# Nanobody edits at a helical surface of AGAP010889-PA

AGAP010889-PA is a protein from mosquitoes of the Anopheles gambiae species complex, and the sequence used here may be a single domain of it. The site is largely helical, with adjoining loop and strand residues. The binder is a 113-residue nanobody. All structures and binding effects described here are computed, and none has been measured.

Target sequence: MNMGVTQYKPYEVVKKPVENKIIYCVNKTPYRNTEYLMTIFDLKDVFFPYISLEVCRRVLNALDINLFIGNSLQYQALQEAGRTNVDKMPMIQVTDVMTYMPQLQYMIRSSNLNQESQANKRARIS

Starting nanobody: QVQLQESGGGLVQAGGSLRLSCAASGNIVRYRSMGWYRQAPGKEREFVAAILRDGDTIYADSVKGRFTISRDNAKNTVYLQMNSLKPEDTAVYYCASGRLTYWGQGTQVTVSS

Folding the sequences together gives this model.
Amino acid sequence: MNMGVTQYKPYEVVKKPVENKIIYCVNKTPYRNTEYLMTIFDLKDVFFPYISLEVCRRVLNALDINLFIGNSLQYQALQEAGRTNVDKMPMIQVTDVMTYMPQLQYMIRSSNLNQESQANKRARIS
Amino acid sequence: QVQLQESGGGLVQAGGSLRLSCAASGNIVRYRSMGWYRQAPGKEREFVAAILRDGDTIYADSVKGRFTISRDNAKNTVYLQMNSLKPEDTAVYYCASGRLTYWGQGTQVTVSS
Repeated sequence: MNMGVTQYKPYEVVKKPVENKIIYCVNKTPYRNTEYLMTIFDLKDVFFPYISLEVCRRVLNALDINLFIGNSLQYQALQEAGRTNVDKMPMIQVTDVMTYMPQLQYMIRSSNLNQESQANKRARIS
Repeated sequence: QVQLQESGGGLVQAGGSLRLSCAASGNIVRYRSMGWYRQAPGKEREFVAAILRDGDTIYADSVKGRFTISRDNAKNTVYLQMNSLKPEDTAVYYCASGRLTYWGQGTQVTVSS
């Protein structure tokens, strides 16, 4: 029960613990607090910082995880909460992140070695 | 409930080729991402390749350029063409659905030097 939360706005941002990190989440359905979305940028930035956003999106697709394009009010709420890189950023249900995190980690580990090697090469050159 | 059955494994010399098949009992190959995974003795199961619903593909770095995943929607079957095989490709190969809900029983691939 969400005691002390009143949704006078159709969308609100809450901070939720997701896999031991605090993530900014917006409700999926207007005026309801039953389902939450987070951006795939925050997924990548917090949990998989060594891969590109495009690799992250492709891995999510390989696991058949649904991605959502939010509406302008959801993105406005995220921006007002101080989130960046949110405009038209695909979003993912928080429950799917919790369910499939082990498989995301597994698939990204197999790909992530190539990304780390490229990053190390660039740092050495510059 | 869906059943996946792999076939096409066997013994092959290094440098050789094999084609694995994964037949599904349900009409899921057309509507789901599908993948191949492998497990060598004493190692964790690892990702090999996936084919997405839109036909795009993802490969582990260790198999890029040598392996090709494909599907035949009419046959409800996914394939893994494995070329230029190496001894380190020796493993049991598993087919799985995109959410990893359904797994096959596995098919043994052994690559001799």

Numbering is sequential along each chain and follows no antibody scheme. Every edit is in the nanobody. Each mutant is built on and compared with the best design so far, initially the starting nanobody.

## Position 98 and the CDR2 contact at 58

G98→I is expected to be a much weaker binder. The CDR3 glycine only grazes target A62, L63 and D64, and with isoleucine the complex has no reliable pose. Glycine has no side chain, so its sparse contact may reflect a tight space that a branched residue cannot enter.

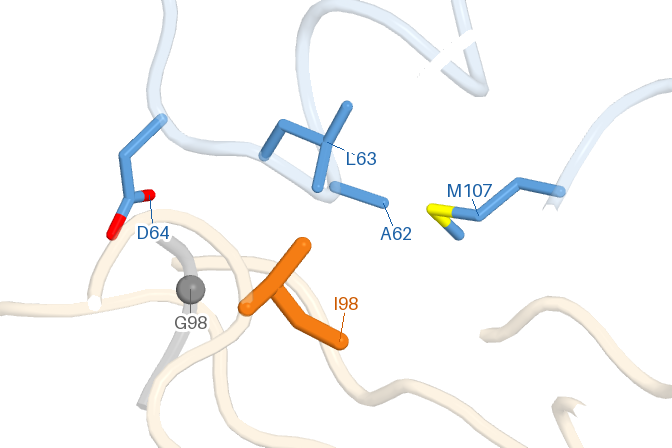
G98→I laid onto the earlier pose near target A62, L63 and D64, with the old side chain in gray, the new in orange and target residues in blue. Here and below, any dashes link polar atoms that lie close in one sampled model; the discussion ignores those that don't recur across predictions.

I58→H/G98→Y also makes a far weaker predicted binder. Nanobody I58 rests against target R58 before the edits, and afterward no placement is dependable. A large ring at 98 could suffice to explain this, although the histidine's share is unknown.

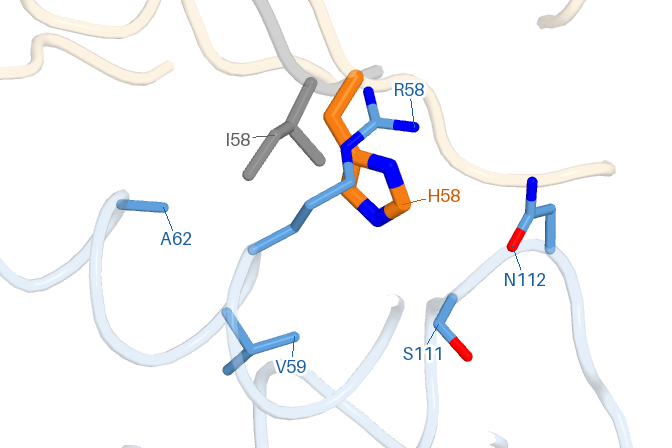
I58→H beside target R58, V59 and A62.

## Charged side chains around target D64 and R58

R32→N leaves expected binding about the same. The CDR1 arginine lies against target D64 without forming a salt bridge, and the shorter asparagine only brushes it. The positive charge appears dispensable.

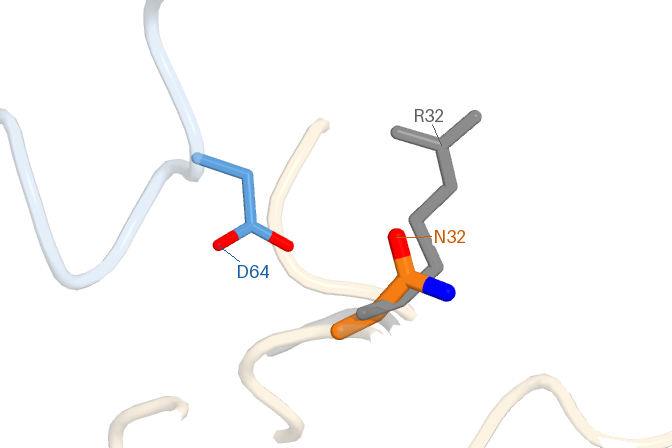
R32→N beside target D64.

R99→K is expected to bind about as well as the best design so far. Lysine keeps the arginine's hydrogen bond to the target D64 backbone and its packing on target Y100, while also leaning on D64. Either long, basic side chain seems able to serve here.

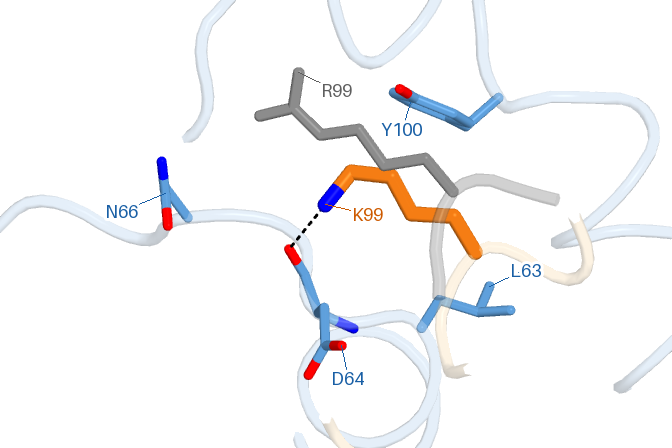
R99→K near target D64 and Y100.

With D56→N, predicted binding again hardly moves. The CDR2 aspartate forms a salt bridge with target R58, whereas asparagine has no consistent contact. The bridge evidently adds little, perhaps because water competes for both charges.

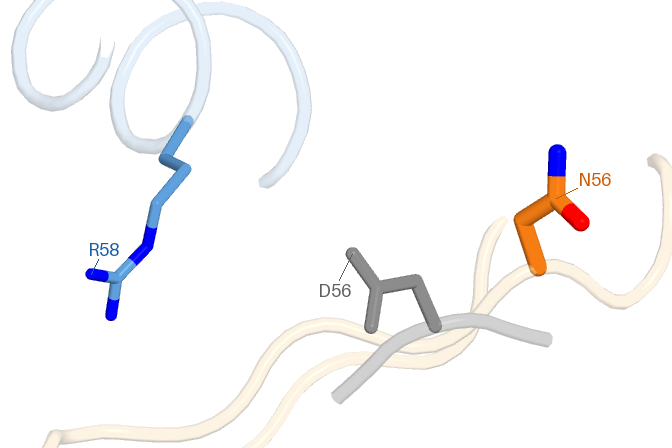
D56→N beside target R58.

R32→N/R53→H/D56→A/R99→H is expected to be a much weaker binder. The pose becomes uncertain after edits that remove nanobody R53's salt bridge to target D64 and R99's hydrogen bond to its backbone. Since positions 32 and 56 each tolerate a change alone, the shorter, mostly neutral histidines are the likelier cause.

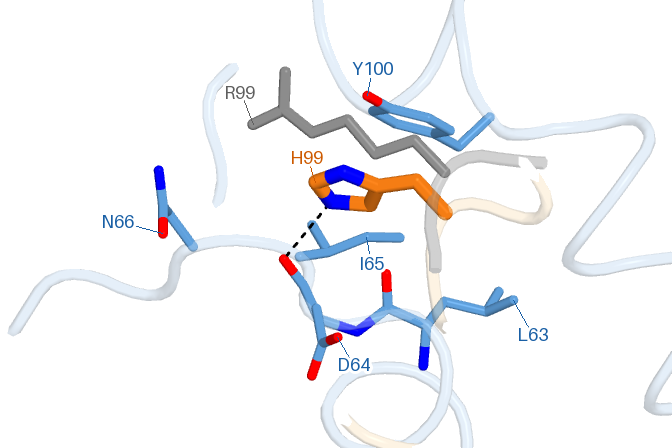
R99→H near target L63, D64 and Y100.

## Loop residues along target N61 to D64

For R53→Y/G98→M, expected binding falls sharply. Tyrosine cannot reproduce the salt bridge to target D64, and methionine puts bulk where glycine has none. No clear pose remains, and either edit could be responsible.

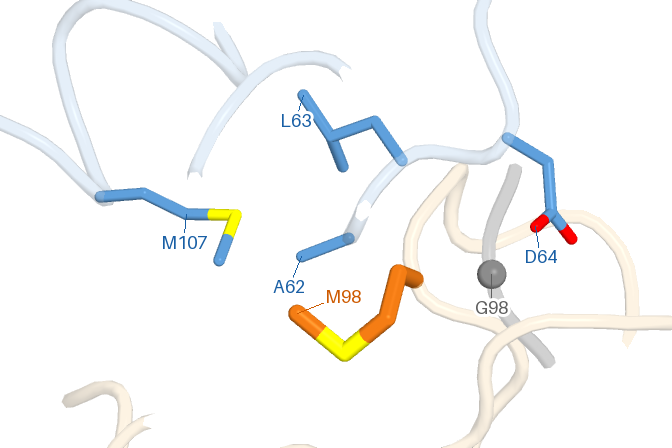
G98→M laid onto the earlier pose near target A62, L63 and D64.

L52→K is expected to be a weaker binder. The CDR2 leucine sits against target N61 and A62, while the lysine mutant finds no settled placement. A long, charged side chain may fit poorly in this close contact, particularly with the positive target R58 nearby.

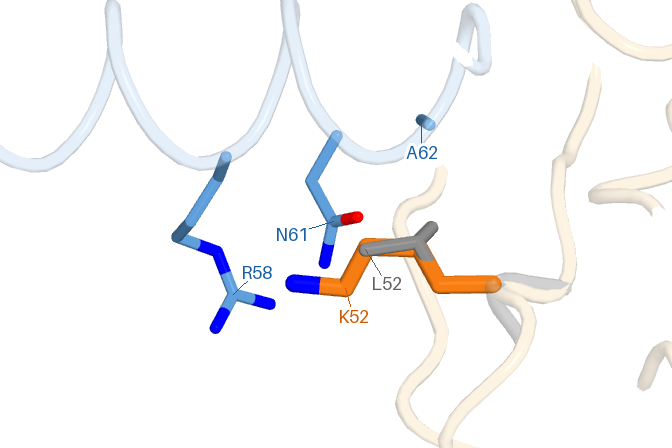
L52→K beside target R58, N61 and A62.

R32→H/I58→L/L100→T/T101→D has no appreciable effect on predicted binding. Histidine barely reaches target D64, and leucine preserves the packing on target R58. Threonine at 100 gives up contact with target L63 but hydrogen-bonds to target Q103, while position 101 stays out of steady contact. These positions appear tolerant, though gains and losses could cancel.

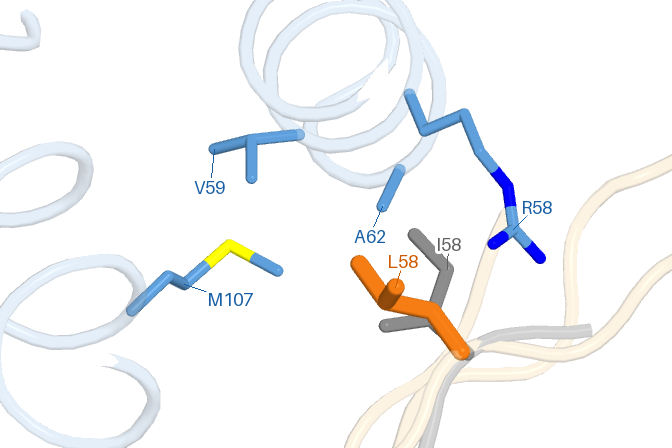
I58→L near target R58, V59, A62 and M107.

G98→V/R99→K is expected to be a far weaker binder. The complex loses its defined pose. Because R99→K alone makes little difference, valine is the probable cause, suggesting that even a small branched side chain crowds target A62 to D64.

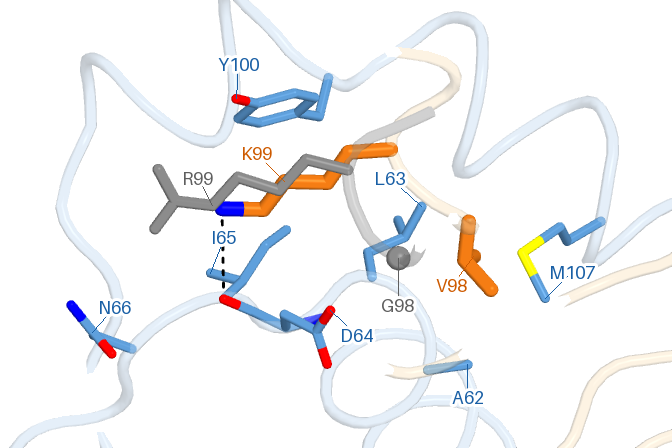
G98→V/R99→K near target A62, L63, D64 and Y100.

S33→N yields a weaker predicted binder. The CDR1 serine hydrogen-bonds to the target N61 backbone, packs on target A62 and bonds to target D64 through both side chain and backbone. Asparagine is also polar, yet gives no trustworthy pose, so size probably matters here.

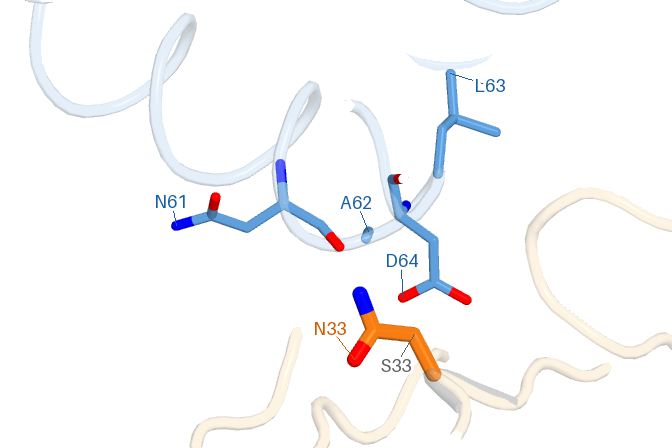
S33→N laid onto the earlier pose near target N61 to D64.

R32→N/L52→M/D56→F/G98→N is expected to bind much more weakly. The edits alter contacts with target R58 and N61 to D64, and the placement becomes unreliable. The loss cannot be assigned to one edit, but it fits crowding at 98 by a polar side chain as well as by nonpolar ones.

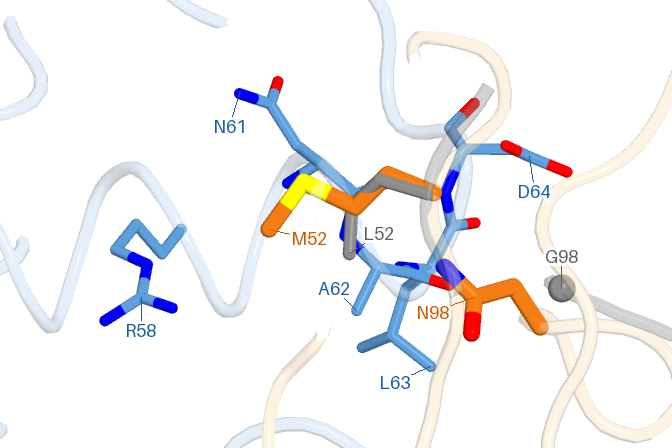
L52→M/G98→N laid onto the earlier pose near target R58 and N61 to D64.

## CDR3 against target Y100

R99→I is expected to be a weaker binder. Isoleucine cannot donate the side-chain hydrogen bond that arginine and lysine make to the target D64 backbone, and no firm pose emerges. Hydrophobic surface alone seems insufficient beside target Y100.

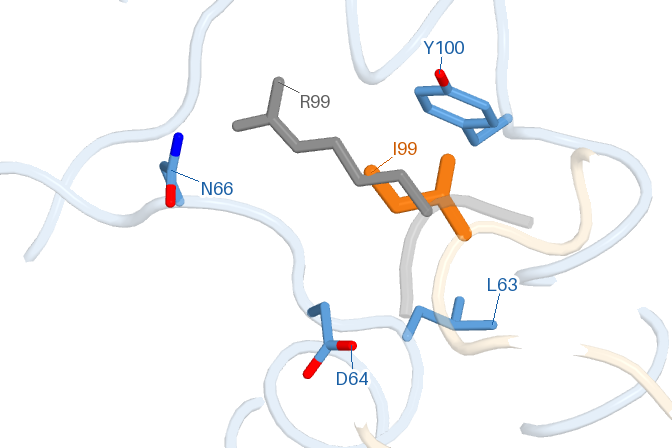
R99→I near target D64 and Y100.

A50→L/G98→S/R99→Y/L100→Y likewise weakens predicted binding. The nanobody shifts, with L50 packing on target A62 and M107, and S98 hydrogen-bonding to target L63, D64 and Y100. However, the tyrosine at 99 only skims target Y100, and the one at 100 has no steady contact. Nanobody S33 trades its bond to the target N61 backbone for one to A62, and R45 loses its backbone bond to target Y106. Serine can thus fit at 98 in a shifted pose, but the new contacts apparently do not offset the losses.

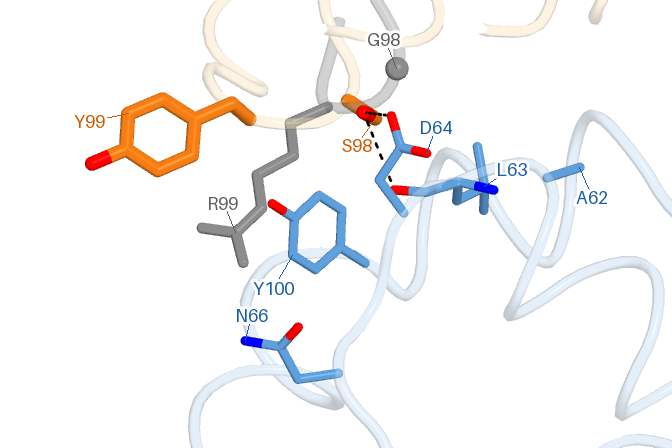
G98→S/R99→Y near target L63, D64 and Y100.

## CDR1 and CDR2 at the target backbone

R32→H/L52→N is expected to be a stronger binder and becomes the best design so far. Where leucine only packs, N52 hydrogen-bonds to the target N61 backbone and lies against A62 and D64. H32 scarcely meets target D64. The pose shifts: nanobody S33 loses its side-chain bonds to target N61 and D64 and moves from A62 onto L63, while nanobody Y37 bonds to target Q103 and the R53 backbone to target D64. A compact amide that pairs with the target backbone is a plausible source of the gain, although L52→N is never tested alone.

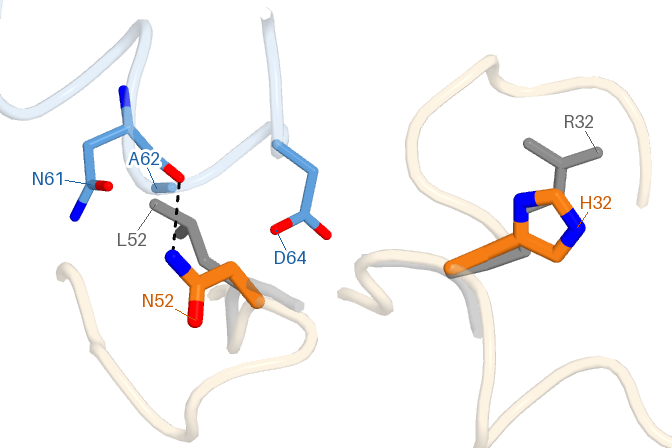
R32→H/L52→N near target N61, A62 and D64, with the old binder laid onto the new pose.

## CDR3 along the target helix bearing Q103

H32→N/L100→P leaves expected binding essentially unchanged and is not kept. Position 32 remains marginal to target D64, and proline forfeits the leucine's packing on target Q103 and Y106. Nanobody R99 gains a salt bridge to target D96, and the S97 backbone bonds to target Q103, but R53 loses its bridge to target D64. These changes may roughly balance.

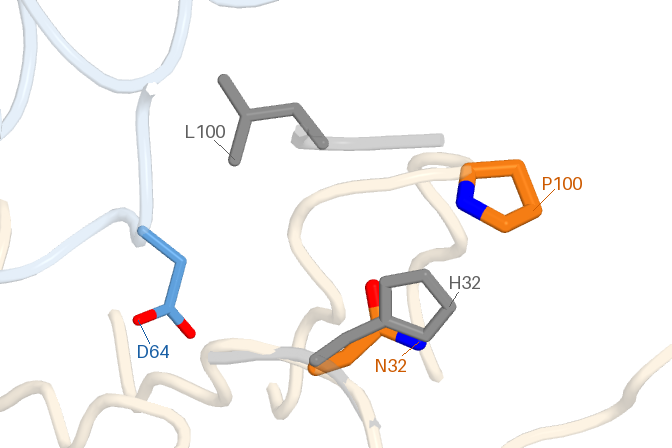
H32→N/L100→P with target D64, showing the old binder laid onto the new pose.

S33→K/Y59→S/G98→F/L100→S is expected to be a much weaker binder. Before the edits, nanobody S33 lies against target L63 and D64, and G98 grazes target L63, Y100 and Q103. Enlarging both probably explains why no credible pose survives, though the two new serines may contribute.

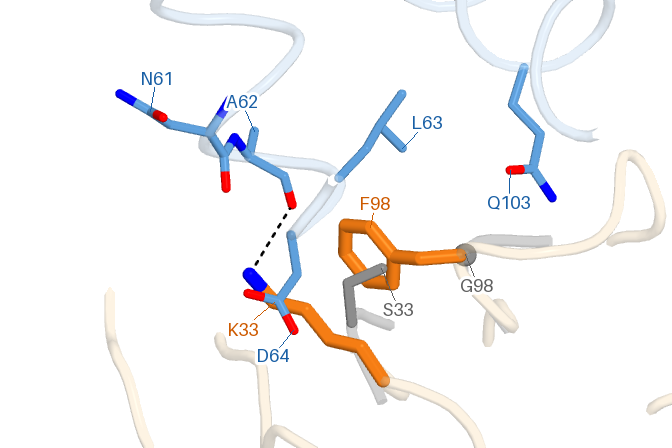
S33→K/G98→F near target N61 to D64 and Q103.

Y31→I/H32→N/L100→P/T101→P gives a stronger predicted binder, and all four edits are carried forward. P101 packs on target Y100 and Q103, where threonine has no stable contact, and P100 just reaches target T99. Position 31 stays off the target, and N32 only brushes D64. The nanobody G98 backbone gains a hydrogen bond to target Y100 and R45 packs on target Y106, while Y37 loses its bond to Q103. Since H32→N/L100→P alone is neutral, the gain seems to need Y31→I, T101→P or both. The contacts point to P101, whose ring may also stiffen the loop.

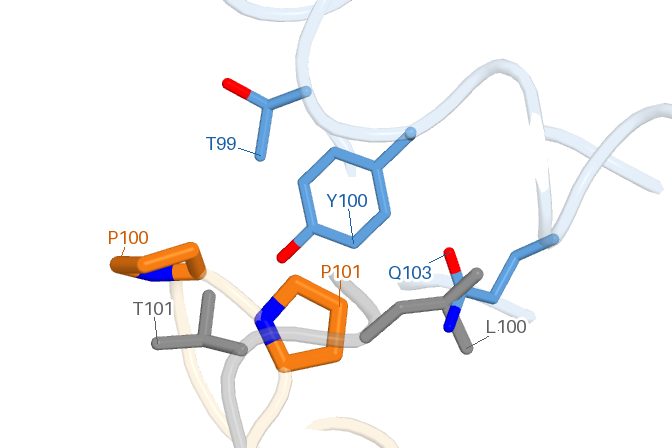
L100→P/T101→P near target T99, Y100 and Q103, with the old binder laid onto the new pose.

A96→T is expected to be a stronger binder still and is retained. Alanine has no steady contact, and threonine only just touches target Q103, while nanobody R99 gains a hydrogen bond to target Q93. So little direct contact does not explain the gain, which may come from repositioning CDR3.

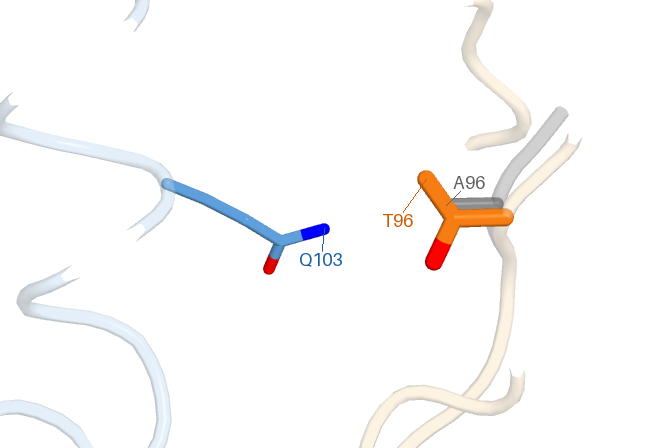
A96→T beside target Q103.

## The final interface

The best design overall carries Y31→I/R32→N/L52→N/A96→T/L100→P/T101→P. It is expected to be a much stronger binder than the starting nanobody, and its interface is modelled with confidence.

Final nanobody: QVQLQESGGGLVQAGGSLRLSCAASGNIVRINSMGWYRQAPGKEREFVAAINRDGDTIYADSVKGRFTISRDNAKNTVYLQMNSLKPEDTAVYYCTSGRPPYWGQGTQVTVSS

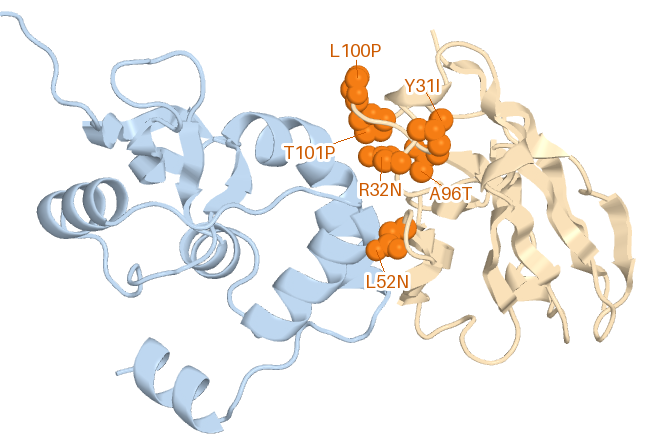
The whole final complex, with the target in pale blue, the nanobody in pale orange and side chains that differ from the start as orange spheres.

## What the target wants from a binder

Along target N61 to D64, the predictions favor compact polar residues that hydrogen-bond to the backbone: serine at nanobody position 33 and asparagine at 52. R53 lies against target D64 and is best kept, although it is only ever replaced alongside other edits.

Against the target helix running from D96 to Q103, they favor glycine at nanobody 98 and a long, basic residue at 99. In the final design, R99 reaches target Q93, D96 and Y100. The favored loop also has threonine at 96 and a proline at 101 that packs on target T99, Y100 and Q103.

The framework supplies the remaining surface. Nanobody Y37, R45 and F47 pack around target Y106, E44 pairs with target R109, and A60 and D61 meet target S110 to N112. These residues are never edited, so their importance is inferred from contacts alone.

Nanobody positions 32, 56, 58 and 100 accept some substitutions with little predicted effect. The predictions argue against enlarging S33, placing lysine at 52 or isoleucine at 99, and above all adding bulk at 98, where every mutant carrying a replacement for glycine is expected to bind more weakly.